# Changing an antibody Fv against a UPF0033 domain protein

The target was a UPF0033 domain-containing protein from unclassified Candidatus Omnitrophota, possibly a single domain of it. The site spanned several β-strands, a neighbouring helical surface and a loop near the N-terminus.

Target sequence: MPIIPKLRVDHSLDVRGVARPESYRKAVAQLQAMEENEVLELHLDEGEALNTIPYGLRAEGHEILISEPATTGVRLLVRKRALLT

Starting Fv: VH: QVQLVQSGAEVKKPGSSVKVSCKASGGILSSIYLSWVRQAPGQGLEWMGWINTLSGETNYAQKFQGRVIITADESSNTAYMELNSLKSEDTAVYYCAKIHVAKDDDGVWVLINAFDIWGQGTMVTVSS VL: DIVLTQTPLSLPVSLGDQASISCRSSQSLLDDDGDSYLHWYLQKPGQSPKLLIYKASNRFSGVPDRFSGSGSGTDFTLKISRVEAEDLGVYFCSQANQEARITFGAGTKLELK

The two are predicted to dock like this:
């Protein structure tokens, strides 16, 4: 039988309250320091951050696995992937 | 608080198509998995398929494979379900619903595949 | 597909009664960790379904403790210890097997005698 998806978080980063472009730069820097297939839990604000950061991270080659509302903001699970394999 | 708001009721002729929208309030679509479920008058619930709203990956119930198209437009926080080649038996209320995702005691994230938030429903009537 | 069979289809009660609703699966719903992905919903007239119980026995946030779920594998039960007027409606069980395909039981109508 197929496995229900279960994802271990390897790193966490909270960028709520961090203005662009610094919020994006912090997320990219964190992902650059990670090993391939490691998972980052990224906590970000709703609105402009949520409408831009996930697409930028996908453009860098990373996978967005989960997007889930929190009490404030949104928690995003991002799998580190190399841009070129 | 995330809410799912669906488009209004529709009356359709057999052989036509319908496209129902589901808009998430409170930001971008709040779940990476969104399902469509329908309910014919006086009948039970029937799962149609889900979409990962960020990747666009879909999974359709076998009954609807080839007739249903589920899409998402993240720029407008809206998902869509299109059902083609309508028949009278497609008369139903169509719901969008968010898949529940939880973090367990060990810090592991799990798709529970239960529907924790439902849209208000959209009545689609197919009649000649 | 996995078939869920609910019994009874109609359950007349008086307020304050205990109510018990059964859901049986055509296949085991156990995952590798021993969890059963069987969920319960209540649909009140004119409303969308609402989640009550997930993974057989876990009460969803805001659900009163008079609701309890039990069972594993193929046989599941939803119990209401003391039925209140707000509990009336149709109860559905749902499965989400590891293939991520979802099916529902036919429903059990909880109604006043």
């Amino acid at each position: 039988m197929p496995i229900i998806p279960k994802l271990r978080v390897d790193h966490s980063l909270d960028v709520r309250g961090v203005a662009r472009p610094e919020s994006y730069r912090k997320a990219v820097a964190q992902l650059q320091a990670m090993e391939e297939n490691e998972v980052l839990e990224l906590h970000l604000d709703e609105g402009e951050a949520l409408n831009t950061i996930p697409y930028g991270l996908r453009a860098e080659g990373h996978e967005i696995l989960i997007s889930e509302p929190a009490t404030t903001g949104v928690r995003l699970l991002v799998r580190k992937r190399a841009l070129l394999t | 608080q995330v809410q799912l708001v669906q488009s209004g009721a529709e009356v359709k002729k057999p052989g036509s198509s319908v496209k129902v929208s589901c808009k998430a309030s409170g930001g971008i679509l709040s779940s990476i998995y969104l399902s469509w479920v329908r309910q014919a008058p006086g009948q039970g619930l029937e799962w149609m398929g889900w979409i990962n709203t960020l990747s666009g990956e879909t999974n359709y119930a076998q009954k609807f494979q080839g007739r249903v198209i589920i899409t998402a437009d993240e720029s407008s926080n809206t998902a869509y379900m299109e059902l083609n080649s309508l028949k009278s038996e497609d008369t139903a209320v169509y719901y969008c619903a968010k898949i529940h995702v939880a973090k367990d005691d060990d810090g592991v994230w799990v798709l529970i595949n239960a529907f924790d938030i439902w849209g208000q429903g959209t009545m689609v009537t197919v009649s000649s | 597909d996995i078939v869920l069979t609910q019994t009874p289809l109609s359950l007349p009660v008086s307020l304050g009664d205990q109510a018990s609703i059964s859901c049986r699966s055509s296949q085991s719903l156990l995952d590798d960790d021993g969890d059963s992905y069987l969920h319960w919903y209540l649909q009140k007239p004119g409303q969308s379904p609402k989640l009550l119980i997930y993974k057989a026995s876990n009460r969803f946030s805001g659900v009163p403790d008079r609701f309890s779920g039990s069972g594993s594998g193929t046989d599941f039960t939803l119990k209401i210890s003391r039925v209140e007027a707000e509990d009336l409606g149709v109860y559905f069980c749902s499965q989400a097997n590891q293939e991520a395909r979802i099916t529902f039981g036919a429903g059990t109508k909880l109604e006043l005698k």

Binder residues carry H: (heavy chain) or L: (light chain), and target residues have no prefix. Numbering is sequential along each chain. Each trial altered the template, meaning the best design so far. All complexes were modelled and all outcomes predicted from them, so nothing was measured.

## Trial 1: H:W109P and H:V110G

The changes were H:W109P and H:V110G, and the predicted hold on the target was far looser. In CDR-H3, H:W109 had lain against I66, E68, R75 and L77 and hydrogen-bonded to L7, backbone to backbone. H:V110 had only grazed the target. The variant could not be placed reliably. Proline lacks both the aromatic ring and a backbone NH, a plausible cause, though glycine's flexibility may have contributed.

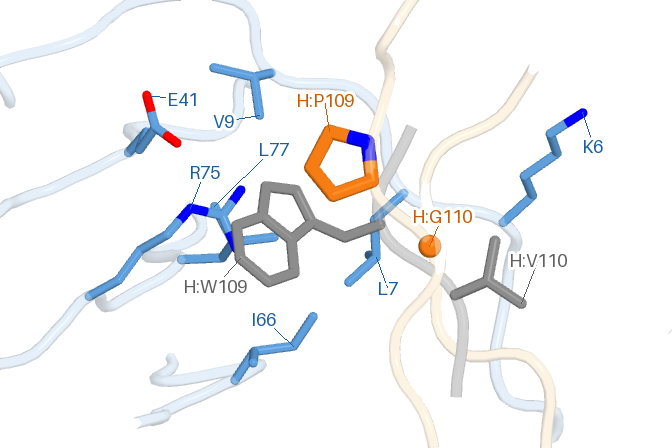
H:W109P and H:V110G near L7, I66, R75 and L77, with old side chains gray, new ones orange and target residues blue. Here and below, any dashes link polar atoms that lie close in one sampled model; the discussion ignores those that don't recur across predictions.

## Trial 2: H:V110T

The binder bearing H:V110T was predicted to perform like the template, which was kept. Valine had brushed I4, P5 and K6, and the similarly shaped threonine still brushed P5 and K6. Such light contact apparently tolerated a hydroxyl.

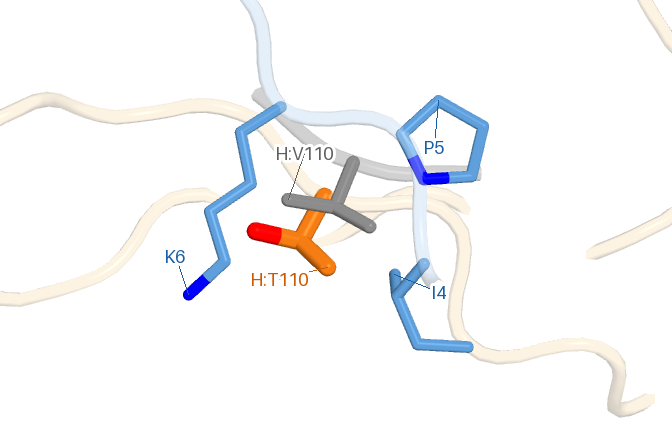
H:V110T beside I4, P5 and K6.

## Trial 3: H:K98S and L:S28G

Predicted binding for the variant with H:K98S and L:S28G showed a large loss relative to the template. H:K98 in CDR-H3 had formed a salt bridge with E68, whereas L:S28 in CDR-L1 had no lasting contact. No dependable complex emerged. Short, neutral serine cannot replace that bridge, making it the likelier cause.

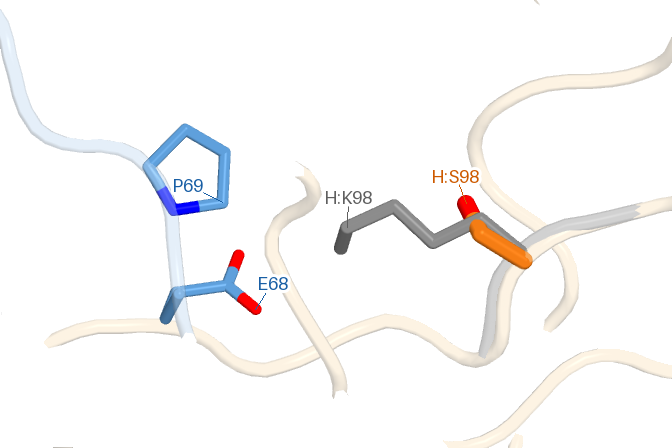
H:K98S near E68 and P69, with the variant laid onto the template's pose.

## Trial 4: H:G26A and H:K98P

With H:G26A and H:K98P, the modelled hold was far looser. H:G26 in CDR-H1 had not engaged the target, while proline removed the charge facing E68, and placement was again uncertain. This strengthened the case for lysine, although neither trial changed it alone.

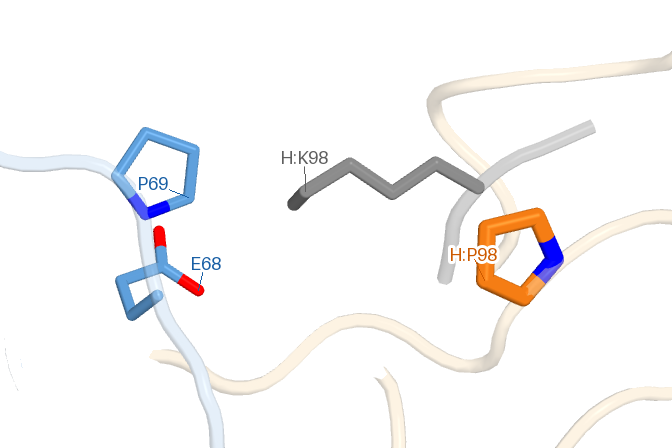
H:K98P near E68 and P69.

## Trial 5: H:L54A and H:L111I

The binder bearing H:L54A and H:L111I was expected to match the template, so neither change was adopted. In CDR-H2, alanine skimmed I64 as leucine had. In CDR-H3, isoleucine exchanged faint contacts with I4, P5 and I66 for firmer packing against P5.

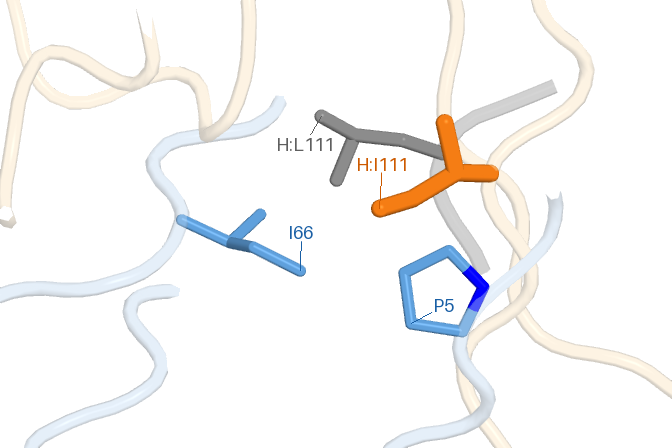
H:L111I beside P5 and I66.

## Trial 6: H:I28L and H:S55N

For H:I28L with H:S55N, computed binding showed parity with the template, which stayed. In CDR-H1, H:I28 had rested on Y55, and leucine also reached L50, P54 and S67. H:S30 gained a hydrogen bond to R58 and H:V108 met R8, while H:N55 in CDR-H2 remained unengaged. Extra contacts did not guarantee a better prediction.

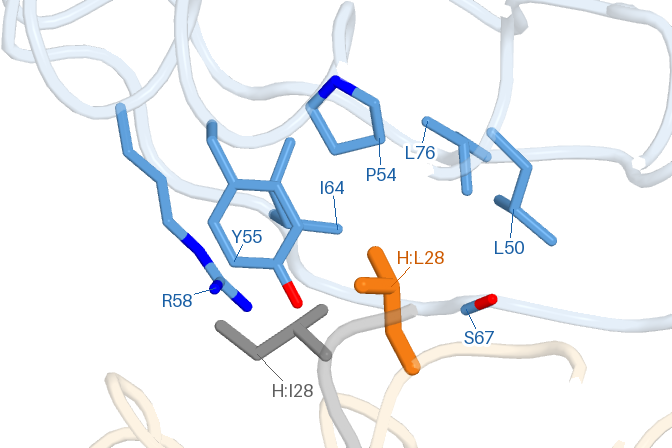
H:I28L near L50, P54, Y55 and S67, with the old binder laid onto the new pose.

## Trial 7: L:D35N

The change was L:D35N, and the predicted hold was neither tighter nor looser, leaving the template in place. Neither side chain at this CDR-L1 position held the target. Nearby L:D33 lost its salt bridge with K6, suggesting that this pairing contributed little here.

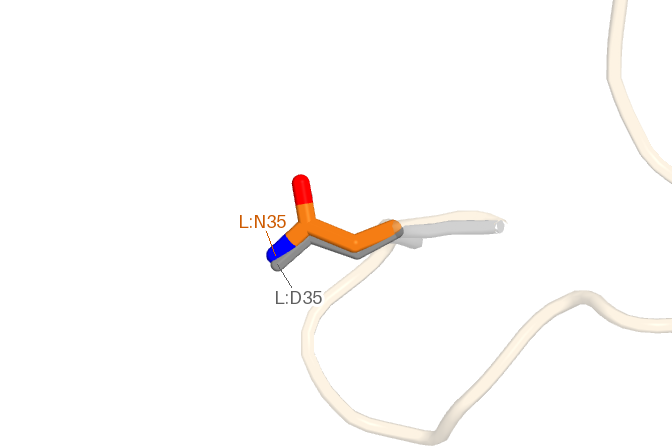
L:D35N, with the old binder laid onto the new pose and no target residue close enough to draw.

## Trial 8: H:I32N and L:N97L

The binder bearing H:I32N and L:N97L was predicted to outperform the template, and both changes were carried forward. In CDR-H1, H:I32 had packed against L65 and I66. Asparagine kept the I66 contact and added hydrogen bonds to the backbones of L65 and S67, with further bonding to S67. H:L29 also engaged P54 and S67, and H:W109 reached V9.

An amide both donates and accepts hydrogen bonds, which suits an exposed strand backbone. L:L97 in CDR-L3 made no persistent contact, but its contribution was not separated.

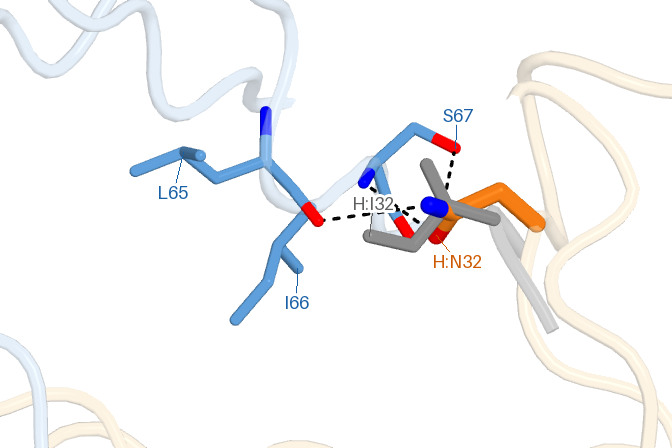
H:I32N beside L65, I66 and S67.

## Trial 9: H:I28F and H:H100L

Modelled binding for H:I28F with H:H100L showed a large gain, and this variant became the template. H:I28 had by now only grazed S67, whereas H:F28 hydrogen-bonded to it through its own backbone. H:L29 lost its bond to S67, and framework residue H:E74 lost contact with Y55. In CDR-H3, H:L100 brushed E68 as histidine had. These contacts did not explain so large a gain.

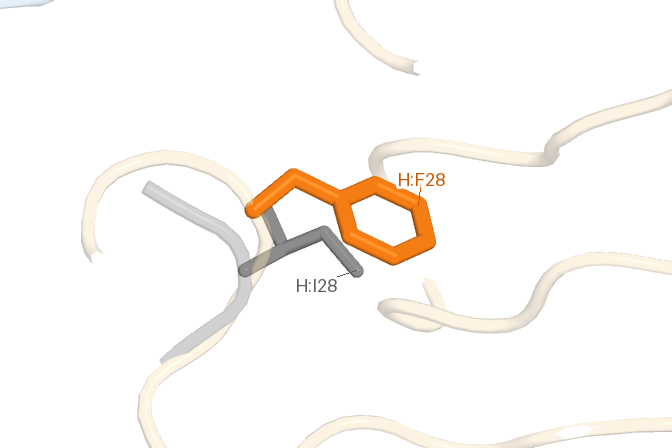
H:I28F, with no target residue close enough to draw.

## Trial 10: H:N113F

The change was H:N113F, and the predicted hold was tighter, so it joined the template. In CDR-H3, asparagine had skimmed I4, while phenylalanine had no stable target contact. H:L111 now packed against I66, so the ring may have helped indirectly by shaping the loop.

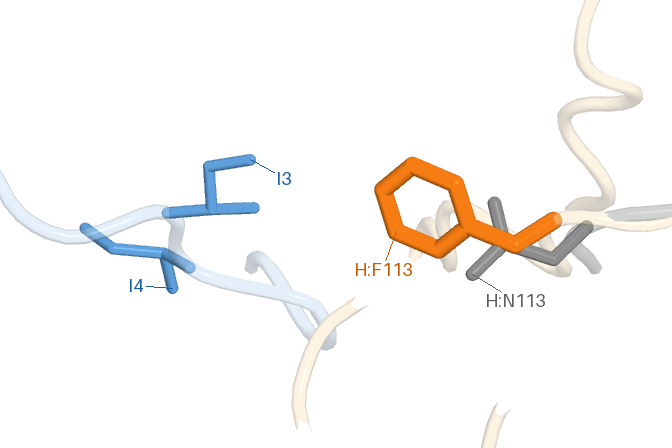
H:N113F near I3 and I4.

## Trial 11: H:S31I

The binder bearing H:S31I was predicted to underperform the template. This CDR-H1 position kept its backbone hydrogen bond to S67 and gained packing against P69, so the contacts did not explain the loss. A bulky, β-branched side chain may have suited the loop poorly.

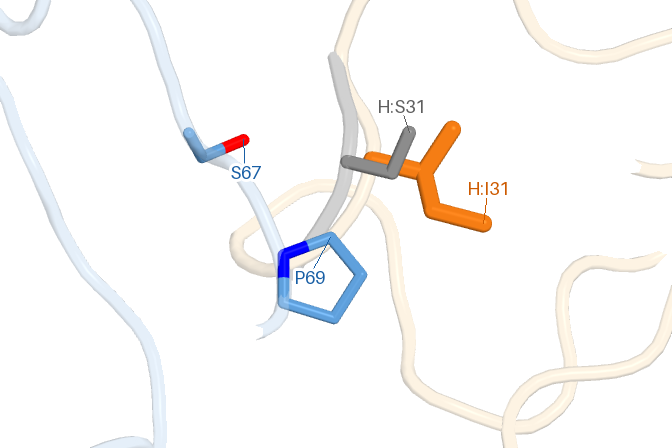
H:S31I beside S67 and P69.

## Trial 12: H:V101P and L:Y37V

For H:V101P with L:Y37V, computed binding showed a large loss. H:V101 in CDR-H3 had sat against I66 and E68, and L:Y37 in CDR-L1 had lightly touched K6. The variant had no well-defined placement. Proline may have distorted CDR-H3, or losing the tyrosine may have been enough.

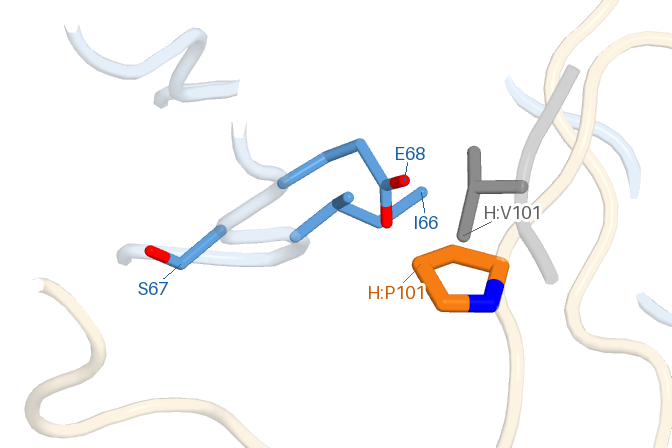
H:V101P near I66, S67 and E68.

## Trial 13: L:Y37S

With L:Y37S alone, the expected hold was far looser. Only a faint K6 contact disappeared locally, yet the binder shifted. H:L29 left L50, H:S30 lost its backbone pairing with E68, and H:S31 moved from S67 to I64 and L65. The tyrosine therefore probably supported the arrangement of the binding loops.

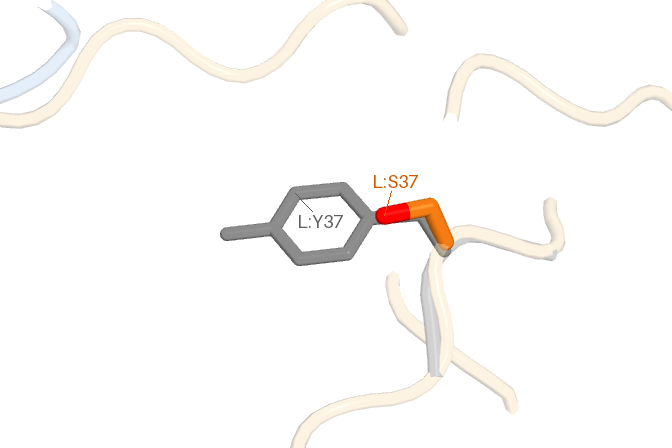
L:Y37S, with the old binder laid onto the new pose and no target residue close enough to draw.

## Trial 14: H:L29E and H:Y33V

The binder bearing H:L29E and H:Y33V was predicted to fall far below the template. In CDR-H1, H:L29 had covered the helical patch of L50, P54 and Y55, while H:Y33 had brushed I3, L65 and I66. No trustworthy pose resulted. Burying glutamate on that nonpolar patch would probably be costly, though the lost tyrosine could also have mattered.

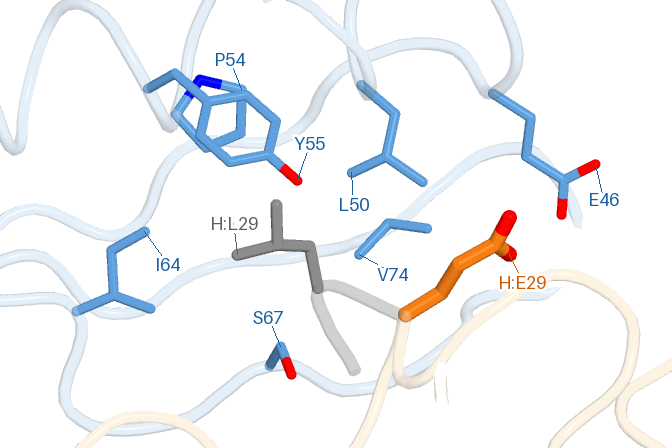
H:L29E near L50, P54 and Y55, with the variant laid onto the template's pose.

## Trial 15: H:S31A and H:L54I

Predicted binding for H:S31A with H:L54I showed a large loss. H:I54 still packed against I64, but H:A31 let go of S67. The hydrogen bonds from H:F28 to S67, H:S30 to E68 and H:N32 to L65 also vanished, while H:L29 picked up I64 and S67. Together with trial 11, this suggested that small, polar serine helped organize CDR-H1, although H:L54I could have shared responsibility.

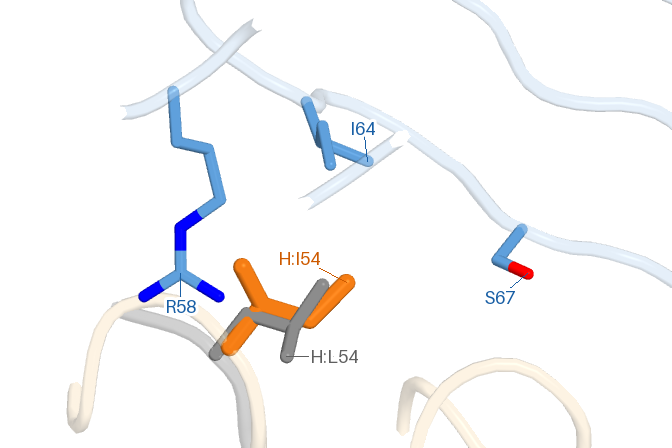
H:L54I near R58, I64 and S67.

## Trial 16: H:V110A and L:Y37D

The changes were H:V110A and L:Y37D, and the modelled hold was far looser. H:V110 had packed against K6 in this template, whereas alanine only grazed P5 and K6. L:D37 lost tyrosine's light touch on K6. The binder shifted, separating H:F28 from S67 and H:L29 from L50 and P54. This echoed trial 13 and fitted a supporting role for the tyrosine, without excluding an effect of alanine.

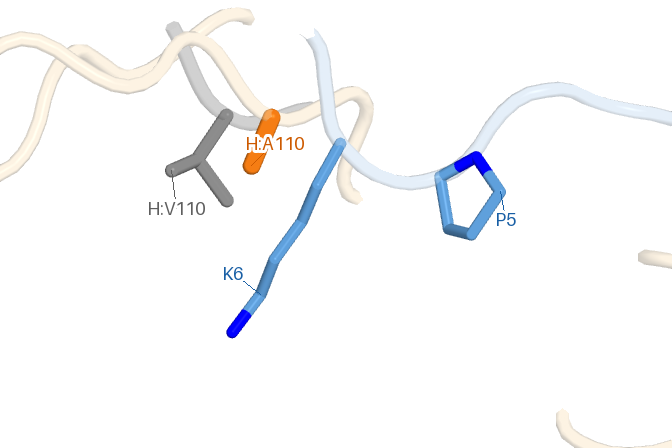
H:V110A beside P5 and K6.

## The final design and what the target favored

The best design came from trial 10 and carried H:I28F, H:I32N, H:H100L, H:N113F and L:N97L. It was predicted to bind far better than the start, with a confidently modelled interface.

Final Fv: VH: QVQLVQSGAEVKKPGSSVKVSCKASGGFLSSNYLSWVRQAPGQGLEWMGWINTLSGETNYAQKFQGRVIITADESSNTAYMELNSLKSEDTAVYYCAKILVAKDDDGVWVLIFAFDIWGQGTMVTVSS VL: DIVLTQTPLSLPVSLGDQASISCRSSQSLLDDDGDSYLHWYLQKPGQSPKLLIYKASNRFSGVPDRFSGSGSGTDFTLKISRVEAEDLGVYFCSQALQEARITFGAGTKLELK

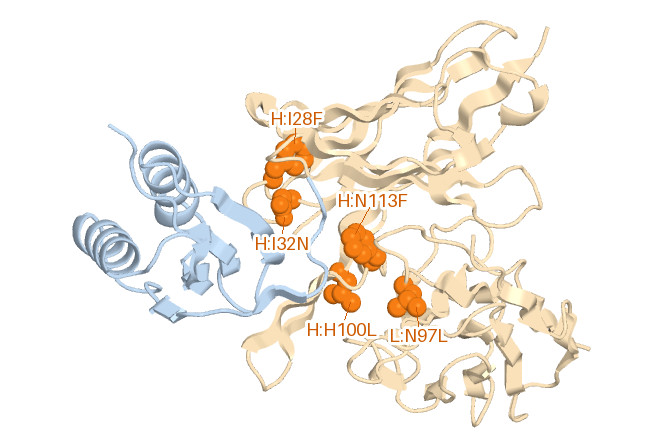
The final complex, with the target pale blue, the binder pale orange and side chains that differ from the start as orange spheres.

The predictions favored a CDR-H1 that hydrogen-bonded along the L65–E68 strand, using the amide of H:N32 and the backbones of H:F28, H:S30 and H:S31, while hydrophobic H:L29 covered the helical patch. In CDR-H3, they favored aromatic H:W109 against V9, R75 and L77, nonpolar H:V101 and H:L111 on I66, and positive H:K98 opposite E68. Salt bridges from H:K103 to E41 and H:E74 to R58 were also present but untested.

Aromatic side chains at L:Y37 and H:F113 were favored despite little or no direct contact. The predictions disfavored replacing L:Y37 with smaller residues or H:S31 with nonpolar ones. On the evidence of paired changes, they also argued against proline at H:K98, H:V101 or H:W109, removing the charge of H:K98, and placing an acid at H:L29.